Researcher: A methionine on a helix lies within the site this nanobody covers. The target is an HTH hxlR-type domain-containing protein from Bacteroidota.

Target sequence: MAKDFSKKKLCTDRCPLRIVMDRFGDKWSILIIMALSENGIMRFNELSTCIDGISLKVLSSTLRALEEDGFITRTVYPEVPPRVEYELSSIGHEMVPYIKEISEWAIRNFRTKLL

Starting nanobody: EVQLVESGGGVVQPGGSLRLSCAASGFTVSLNLMYWYRQAAGIERELIASIMLRGRTEYVDSVKGRFTISRDNSENTMYLQMNSLRAEDTGLYYCAKVGFIFSARGLRTKPGGYWGQGTLVTVSS

Predicted starting complex, target first:
């Protein structure tokens, strides 16, 4: 397992960095991660309201991708009607500081252009 | 629940000093962009100082060299050391945490998304 990755060039089809790039390259994934970081556990409709302009189809598909990649946890409570909640996984929580530092760097370096 | 509690305000003479404190709960101060604002009577709140994740600080010109923002991560507390106070520094001082706006236009920051109650500073002879 590790031998192949230790000798390979960065960013091949199967490198772990590709998974990270797919999430950082997707603004909806970043927005969902940050919304969950700031607000804690959220339901689908709460996320839809929180992220202005996201379609329900995009929210649903992005949540599925984030869960599949291990950044969020989806929990179904057996209530009537069922309550479905989303929250950051431990890996999702670990990603948040990197997102914040990139955001701070961008504000500092592009402030006159982004105002 | 995000909570911010300012303290340390009071009455001082011109040229005097005060140290304001901002005790935070519900988030980690060192992992957030943090601000000090002030509000003089009849005027909108103005941003006067900020401290960033890696500790970089920024100040408005009117307080540069006189005010110092800092933080103590073990107490989860931010401070504003105010020296060489002037009458125009009189006002209500607020600490604040960055807020975020989530939209199709992207992730944007909102300075002062969360506020404390404020602490009054009065500089008078």
């Amino acid at each position: 397992m590790a031998k192949d990755f230790s000798k390979k060039k960065l960013c091949t089809d199967r490198c772990p960095l590709r998974i990270v790039m797919d999430r950082f390259g997707d603004k909806w994934s970043i927005l969902i991660i940050m919304a969950l970081s700031e607000n804690g556990i959220m339901r689908f409709n709460e996320l839809s309201t929180c992220i202005d302009g996201i379609s329900l189809k995009v929210l649903s598909s992005t949540l599925r991708a984030l869960e599949e990649d291990g950044f969020i946890t989806r929990t179904v409570y057996p209530e009537v009607p069922p309550r479905v909640e989303y929250e950051l996984s431990s890996i999702g929580h670990e990603m948040v500081p990197y997102i914040k530092e990139i955001s701070e760097w961008a504000i500092r370096n592009f402030r006159t252009k982004l105002l | 629940e995000v909570q911010l509690v300012e303290s340390g305000g009071g009455v001082v003479q011109p040229g005097g000093s005060l140290r304001l404190s901002c005790a935070a709960s519900g988030f980690t101060v060192s992992l957030n962009l943090m601000y000090w604002y002030r509000q003089a009577a009849g005027i909108e709140r103005e941003l006067i100082a900020s401290i960033m994740l890696r500790g970089r600080t920024e100040y408005v010109d009117s307080v540069k060299g006189r005010f110092t923002i800092s933080r103590d991560n073990s107490e989860n507390t931010m401070y504003l050391q105010m020296n060489s106070l002037r009458a125009e520094d009189t006002g209500l001082y607020y600490c604040a945490k960055v807020g975020f706006i989530f939209s199709a236009r992207g992730l944007r920051t909102k300075p002062g998304g969360y506020w404390g109650q404020g602490t009054l500073v009065t500089v008078s002879s």

How do they meet?

Modeller: Every structure and binding outcome here is computed, not measured. Numbering runs sequentially along each chain, not by an antibody scheme. The binder's CDR3 loop covers that methionine, target Met34, while CDR1 and CDR2 meet the helix carrying target Lys100 and Glu104. All edits are to the binder.

Researcher: Tighter or looser binding with glycine in place of Ser103 and lysine in place of Leu107?

Modeller: Much looser, as predicted. Ser103 originally rests against target Asp52, and Leu107 against target Leu31 and Met34, but the variant has no reliable pose. A charge on that greasy patch or a floppier loop could be responsible.

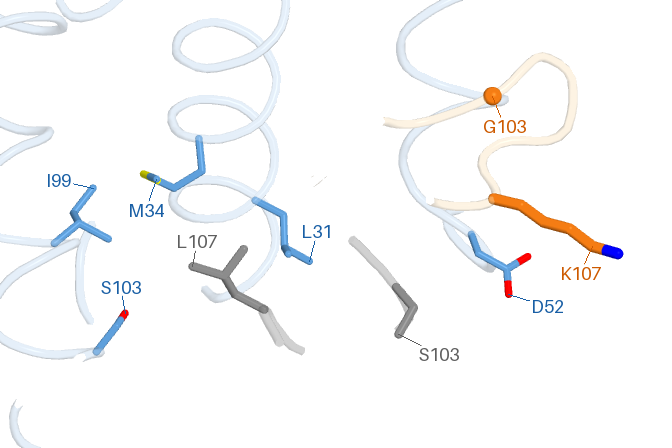
Glycine in place of Ser103 and lysine in place of Leu107, overlaid on the earlier pose, with old side chains gray, new ones orange, and target Leu31, Met34 and Asp52 blue. Dashes in these pictures mark polar contacts in a single prediction; some don't hold up in repeat predictions, and the text doesn't count them.

Researcher: Serine in place of Arg54 would impair recognition of the target. True?

Modeller: True, predicted recognition suffers. Arg54 lies against target Glu101 and forms a salt bridge with it. Short, neutral serine probably cannot replace that contact, and the binder's placement becomes uncertain.

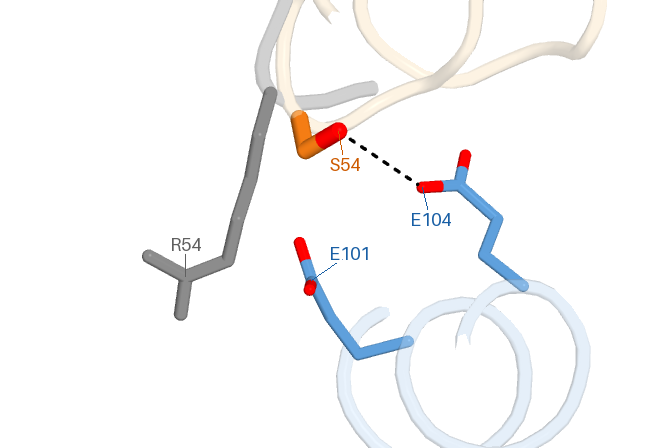
Serine in place of Arg54, with target Glu101 and Glu104.

Researcher: Relative to the running best, does valine in place of Leu107 with alanine in place of Tyr114 bind more tightly or loosely?

Modeller: Far more loosely in the prediction. Leu107 covers target Leu31 and Met34, while Tyr114 only grazes target Glu38. With both shortened, no dependable pose emerges, and the blame cannot be divided.

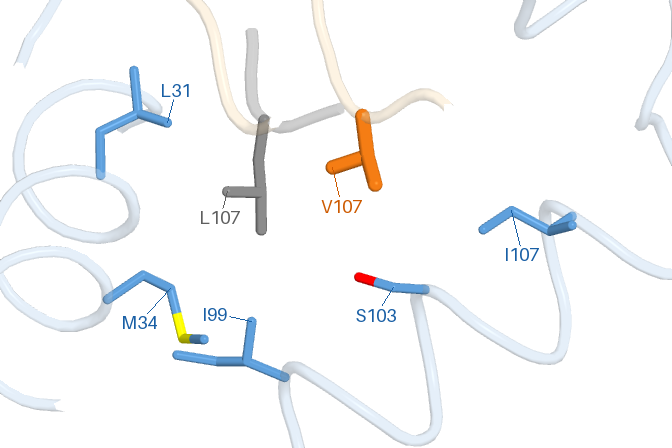
Valine in place of Leu107, with target Leu31, Met34 and Ile107.

Researcher: True or false: tryptophan in place of Phe102 with tyrosine in place of Leu107 binds less tightly than the running best.

Modeller: True, it is predicted to bind less tightly. Phe102 nestles among target Leu31, Met34, Ala35, Glu38, Cys50 and Ile51, sharing the leucine and methionine with Leu107. The variant has no settled pose, perhaps because the larger side chains crowd this patch.

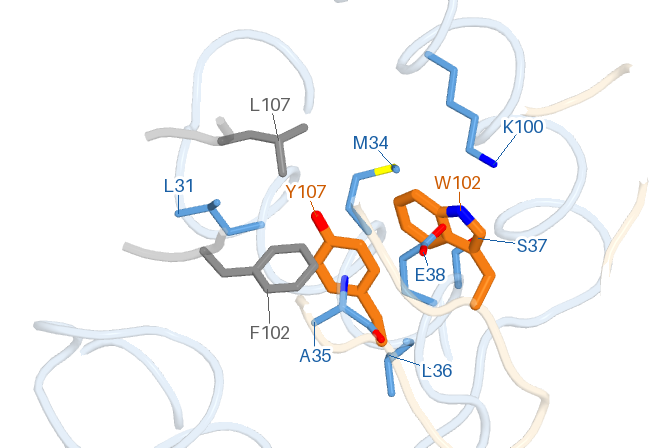
Tryptophan in place of Phe102 and tyrosine in place of Leu107, overlaid on the earlier pose, with target Leu31, Met34, Ala35 and Glu38.

Researcher: Tighter or looser with methionine in place of Phe100?

Modeller: Much looser, by prediction. Phe100 lies against target Met34, Glu38 and Lys100, whereas the variant cannot be placed reliably. Methionine is also hydrophobic, so the flat, rigid ring seems to matter.

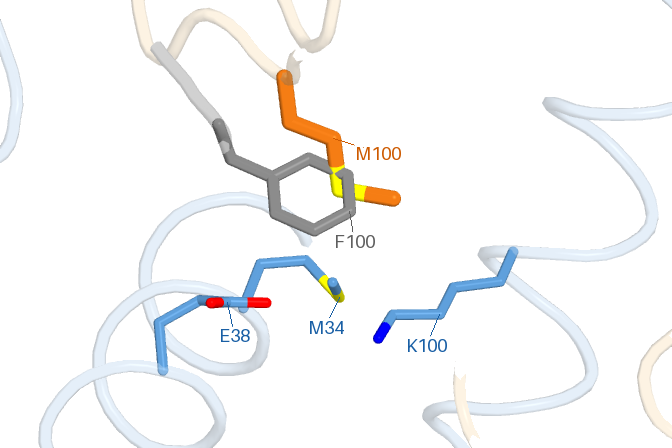
Methionine in place of Phe100, with target Met34, Glu38 and Lys100.

Researcher: Arginine in place of Met52 with tryptophan in place of Gly106 would impair recognition. True?

Modeller: True, modelled recognition falls sharply. Met52 touches target Glu104, and Gly106 skims target Leu31. The new contacts are uncertain: target Arg108 and Arg111 might repel arginine, or tryptophan might distort the loop.

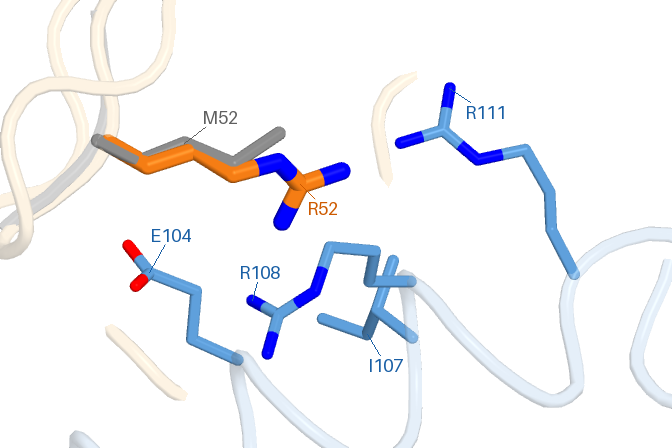
Arginine in place of Met52, overlaid on the earlier pose, with target Glu104, Arg108 and Arg111.

Researcher: Against the running best, is the variant with asparagine in place of Leu33 and serine in place of Met52 a tighter or looser binder?

Modeller: Far looser, the prediction says. Both original residues meet target Glu104, Leu33 only lightly, and the variant lacks a trustworthy pose. Losing nonpolar surface here may be costly, though neither edit is isolated.

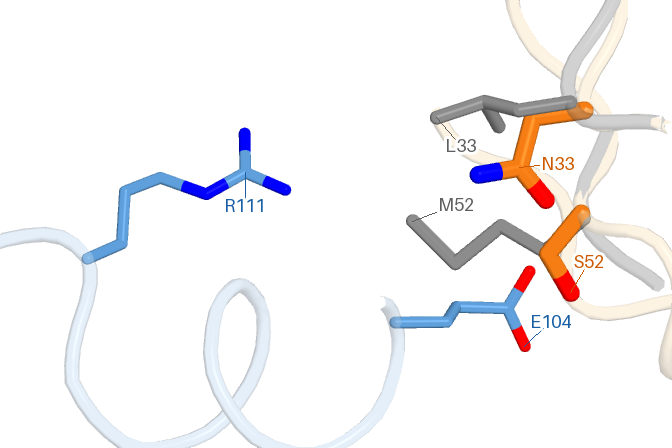
Asparagine in place of Leu33 and serine in place of Met52, overlaid on the earlier pose, with target Glu104 and Arg111.

Researcher: True or false: tyrosine in place of Phe100 weakens binding.

Modeller: False; predicted binding is much tighter, and this becomes the running best. Tyrosine keeps the ring against target Met34, Glu38 and Lys100. Its hydroxyl may suit the charged neighbours, but the unchanged contacts do not explain the gain.

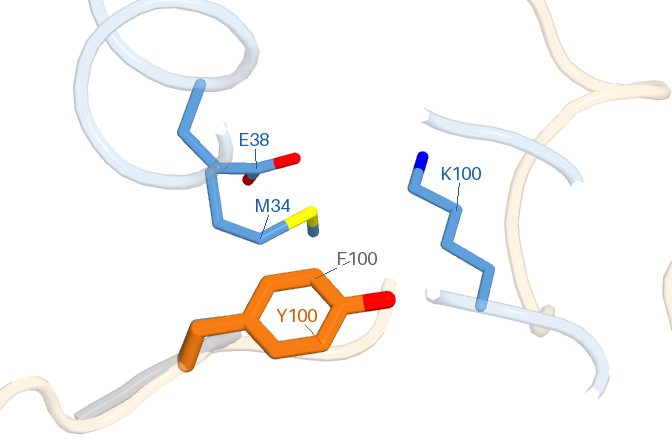
Tyrosine in place of Phe100, with target Met34, Glu38 and Lys100.

Researcher: Tighter or looser with alanine in place of Arg54 and isoleucine in place of Phe102?

Modeller: Much looser, as modelled. Alanine loses the salt bridge to target Glu101 and merely brushes Glu104. Isoleucine keeps several hydrophobic contacts but loses target Glu38, Cys50 and the backbone hydrogen bond to Asp52. Binder Ser103 also leaves target Asp52, and binder Leu107 leaves target Leu31. Either edit could contribute.

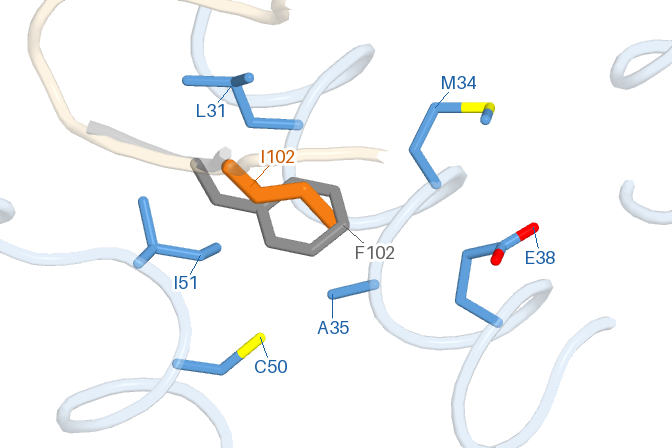
Isoleucine in place of Phe102, with target Leu31, Met34, Cys50 and Ile51.

Researcher: Tyrosine in place of Met52 would impair recognition. True?

Modeller: Not true; predicted recognition improves, and the edit is carried forward. Tyrosine keeps the contact with target Glu104 and adds Arg108. Its broad ring plausibly offers those long side chains more surface to lie against.

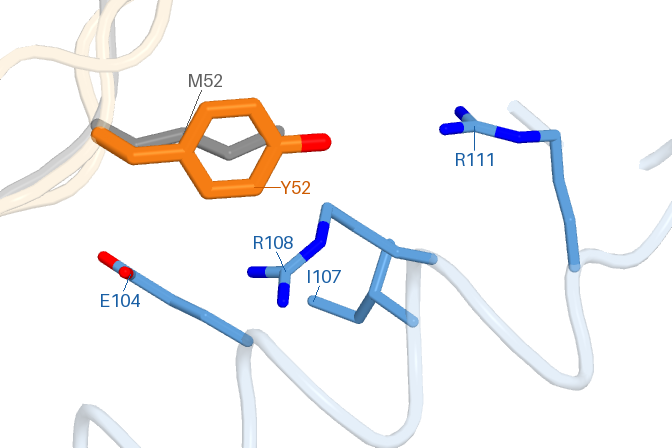
Tyrosine in place of Met52, with target Glu104 and Arg108.

Researcher: Relative to the running best, does arginine in place of Leu107 make a tighter or looser binder?

Modeller: A far looser one, by prediction. Leucine's contacts with target Leu31 and Met34 vanish, and arginine finds no steady partner. The binder shifts onto target Leu114 and Leu115, while its Phe102 loses target Leu31, Met34 and Ala35. This hydrophobic patch appears to tolerate charge poorly.

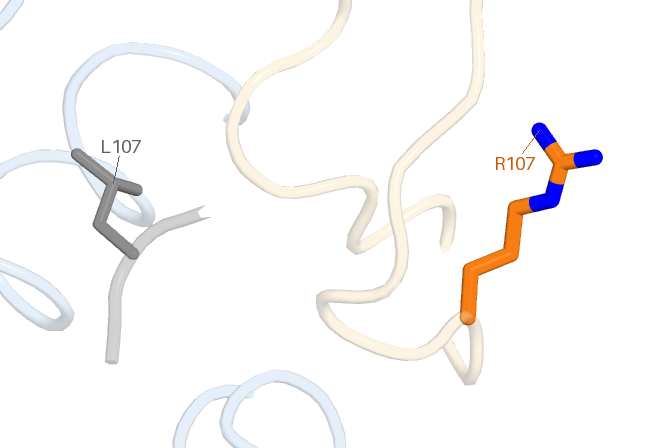
Arginine in place of Leu107, with the earlier binder overlaid on the variant's pose and no target residue drawn.

Researcher: True or false: with tyrosine in place of Phe102, binding is less tight than in the running best.

Modeller: True, computed binding is weaker. The ring keeps most contacts but loses target Glu38, and binder Ala104 loses target Gly53. The added hydroxyl may fit awkwardly in this largely nonpolar pocket.

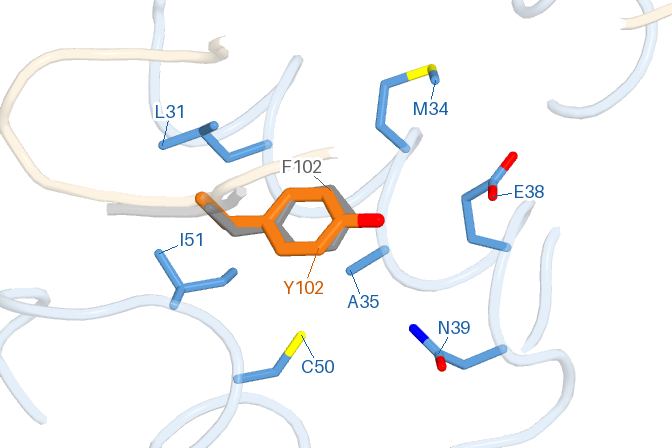
Tyrosine in place of Phe102, with target Met34, Ala35, Glu38 and Cys50.

Researcher: Tighter or looser with tyrosine in place of Glu58?

Modeller: Looser, in the prediction. Glu58 forms a salt bridge with target Arg111, whereas tyrosine makes no lasting contact. The negative charge is probably what counts.

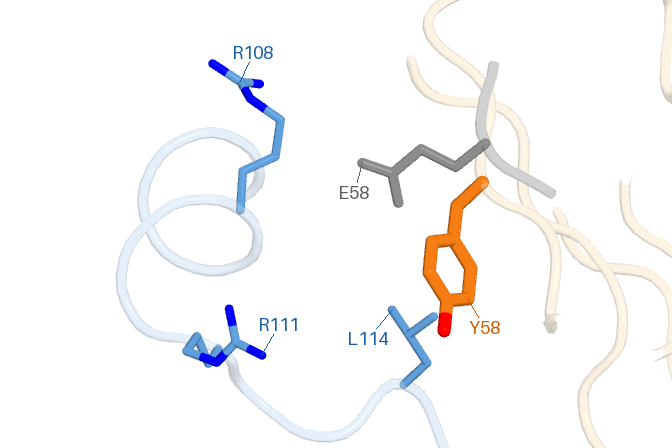
Tyrosine in place of Glu58, with target Arg108, Arg111 and Leu114.

Researcher: Asparagine in place of Phe102 would impair recognition. True?

Modeller: True, and the predicted loss is large. Phenylalanine fills the space among target Leu31, Met34 and Ile51. Small, polar asparagine probably cannot, and no convincing pose remains.

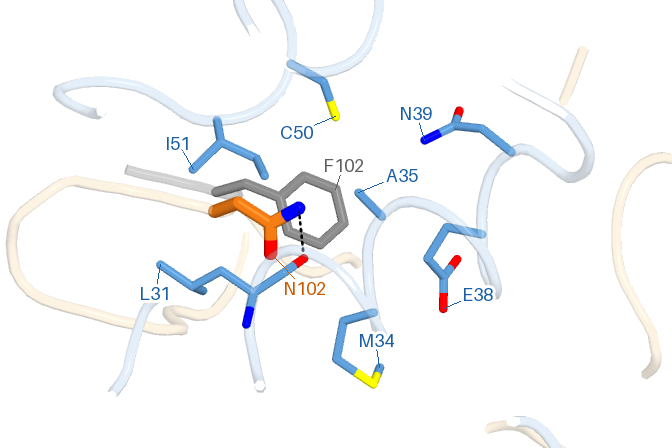
Asparagine in place of Phe102, with target Leu31, Met34 and Ile51.

Researcher: Compared with the running best, does aspartate in place of Tyr100 bind more tightly or loosely?

Modeller: Far more loosely, as computed. The ring against target Met34, Glu38 and Lys100 is gone, and the pose is unresolved. Aspartate offers little packing surface and may repel that glutamate.

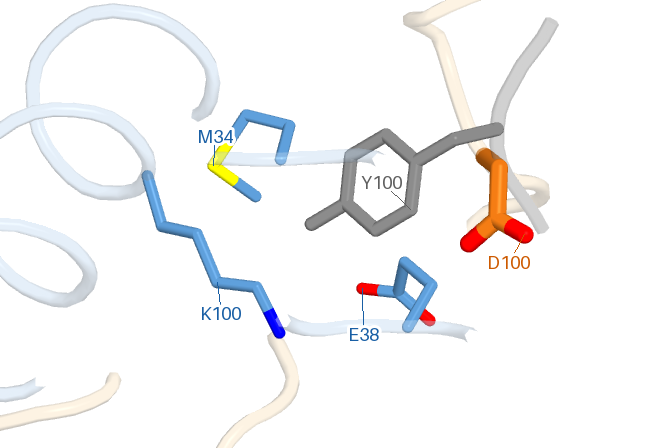
Aspartate in place of Tyr100, with target Met34, Glu38 and Lys100.

Researcher: True or false: histidine in place of Leu33 loosens binding.

Modeller: True, predicted binding is much weaker. Leu33 only brushes target Glu104 and Ile107, yet the variant has no reliable placement. Such light contacts do not explain the loss; leucine may help support the binder's loops.

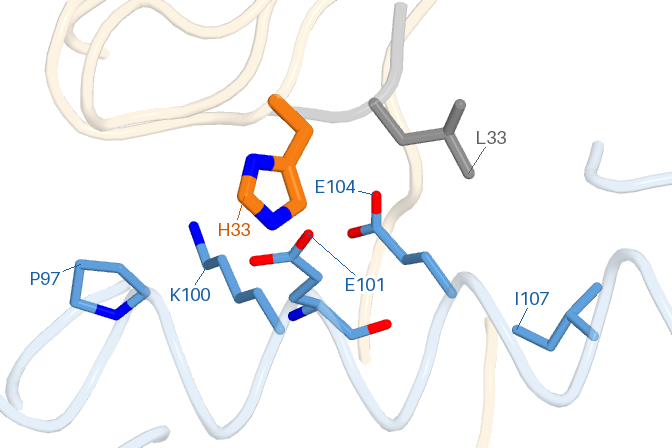
Histidine in place of Leu33, with target Lys100, Glu104 and Ile107.

Researcher: Tighter or looser with isoleucine in place of Arg56 and tryptophan in place of Tyr100?

Modeller: Tighter, by prediction, so both join the running best. Isoleucine still touches target Arg108 without setting a positive charge beside it. Tryptophan retains target Met34, Glu38 and Lys100 and also reaches target Ser103. Reduced repulsion, the larger ring or both could account for the gain.

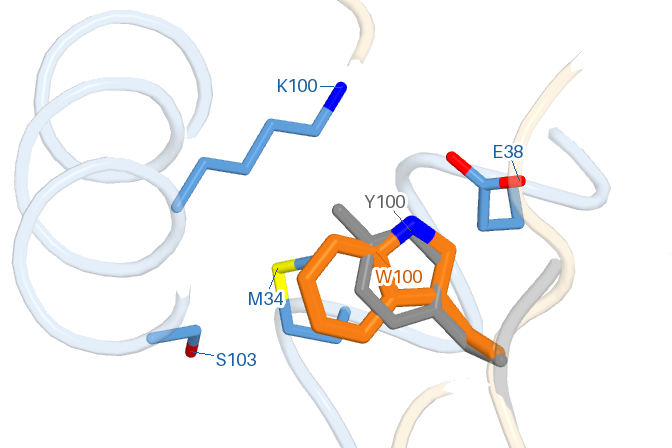
Tryptophan in place of Tyr100, with target Met34, Glu38, Lys100 and Ser103.

Researcher: Tyrosine in place of Phe102 with methionine in place of Leu107 would impair recognition. True?

Modeller: True, modelled recognition is far poorer. Tyrosine again loses target Glu38, while methionine keeps target Leu31 and Met34. Binder Trp100 trades target Met34 and Lys100 for Ile107, which binder Thr109 no longer touches. The pair seems to disturb packing across CDR3, though methionine's share is unclear.

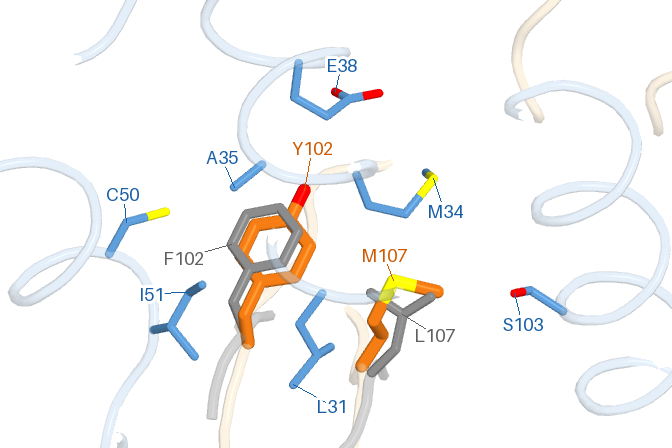
Tyrosine in place of Phe102 and methionine in place of Leu107, with target Leu31, Met34 and Glu38.

Researcher: Which design ranks highest overall?

Modeller: The one with tyrosine in place of Met52, isoleucine in place of Arg56 and tryptophan in place of Phe100. It is predicted to bind far better than the start, with a confidently modelled interface.

Its sequence: EVQLVESGGGVVQPGGSLRLSCAASGFTVSLNLMYWYRQAAGIERELIASIYLRGITEYVDSVKGRFTISRDNSENTMYLQMNSLRAEDTGLYYCAKVGWIFSARGLRTKPGGYWGQGTLVTVSS

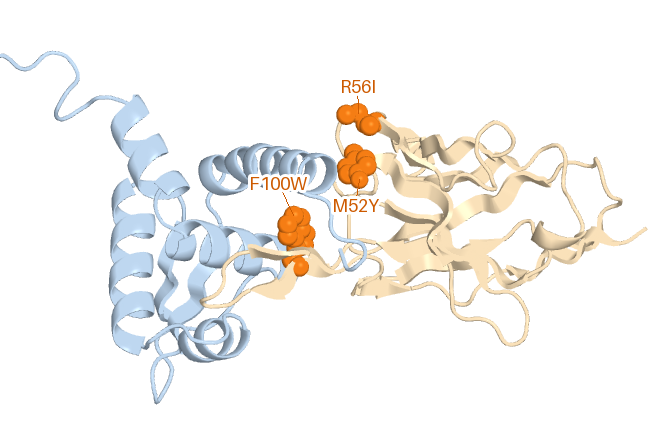
The whole final complex, with the target pale blue, the binder pale orange and side chains that differ from the start as orange spheres.

Researcher: What does this target want from a binder?

Modeller: The predictions favor a hydrophobic CDR3 around target Leu31 and Met34. That means phenylalanine at binder position 102, leucine at 107 and an aromatic ring at 100, either tyrosine or, alongside Ile56, tryptophan. The backbones of binder Phe102 and Ala104 hydrogen-bond to target Asp52, and binder Lys97 pairs with target Glu38.

Along the charged helix, they favor binder Tyr52 against target Glu104 and Arg108, binder Arg54 beside target Glu101, and binder Glu58 paired with target Arg111. Binder Leu33 is best kept, and an uncharged residue at 56 may help beside target Arg108. They argue against charge at binder position 107, losing the ring at 100, and shrinking Phe102 or adding even a hydroxyl to it.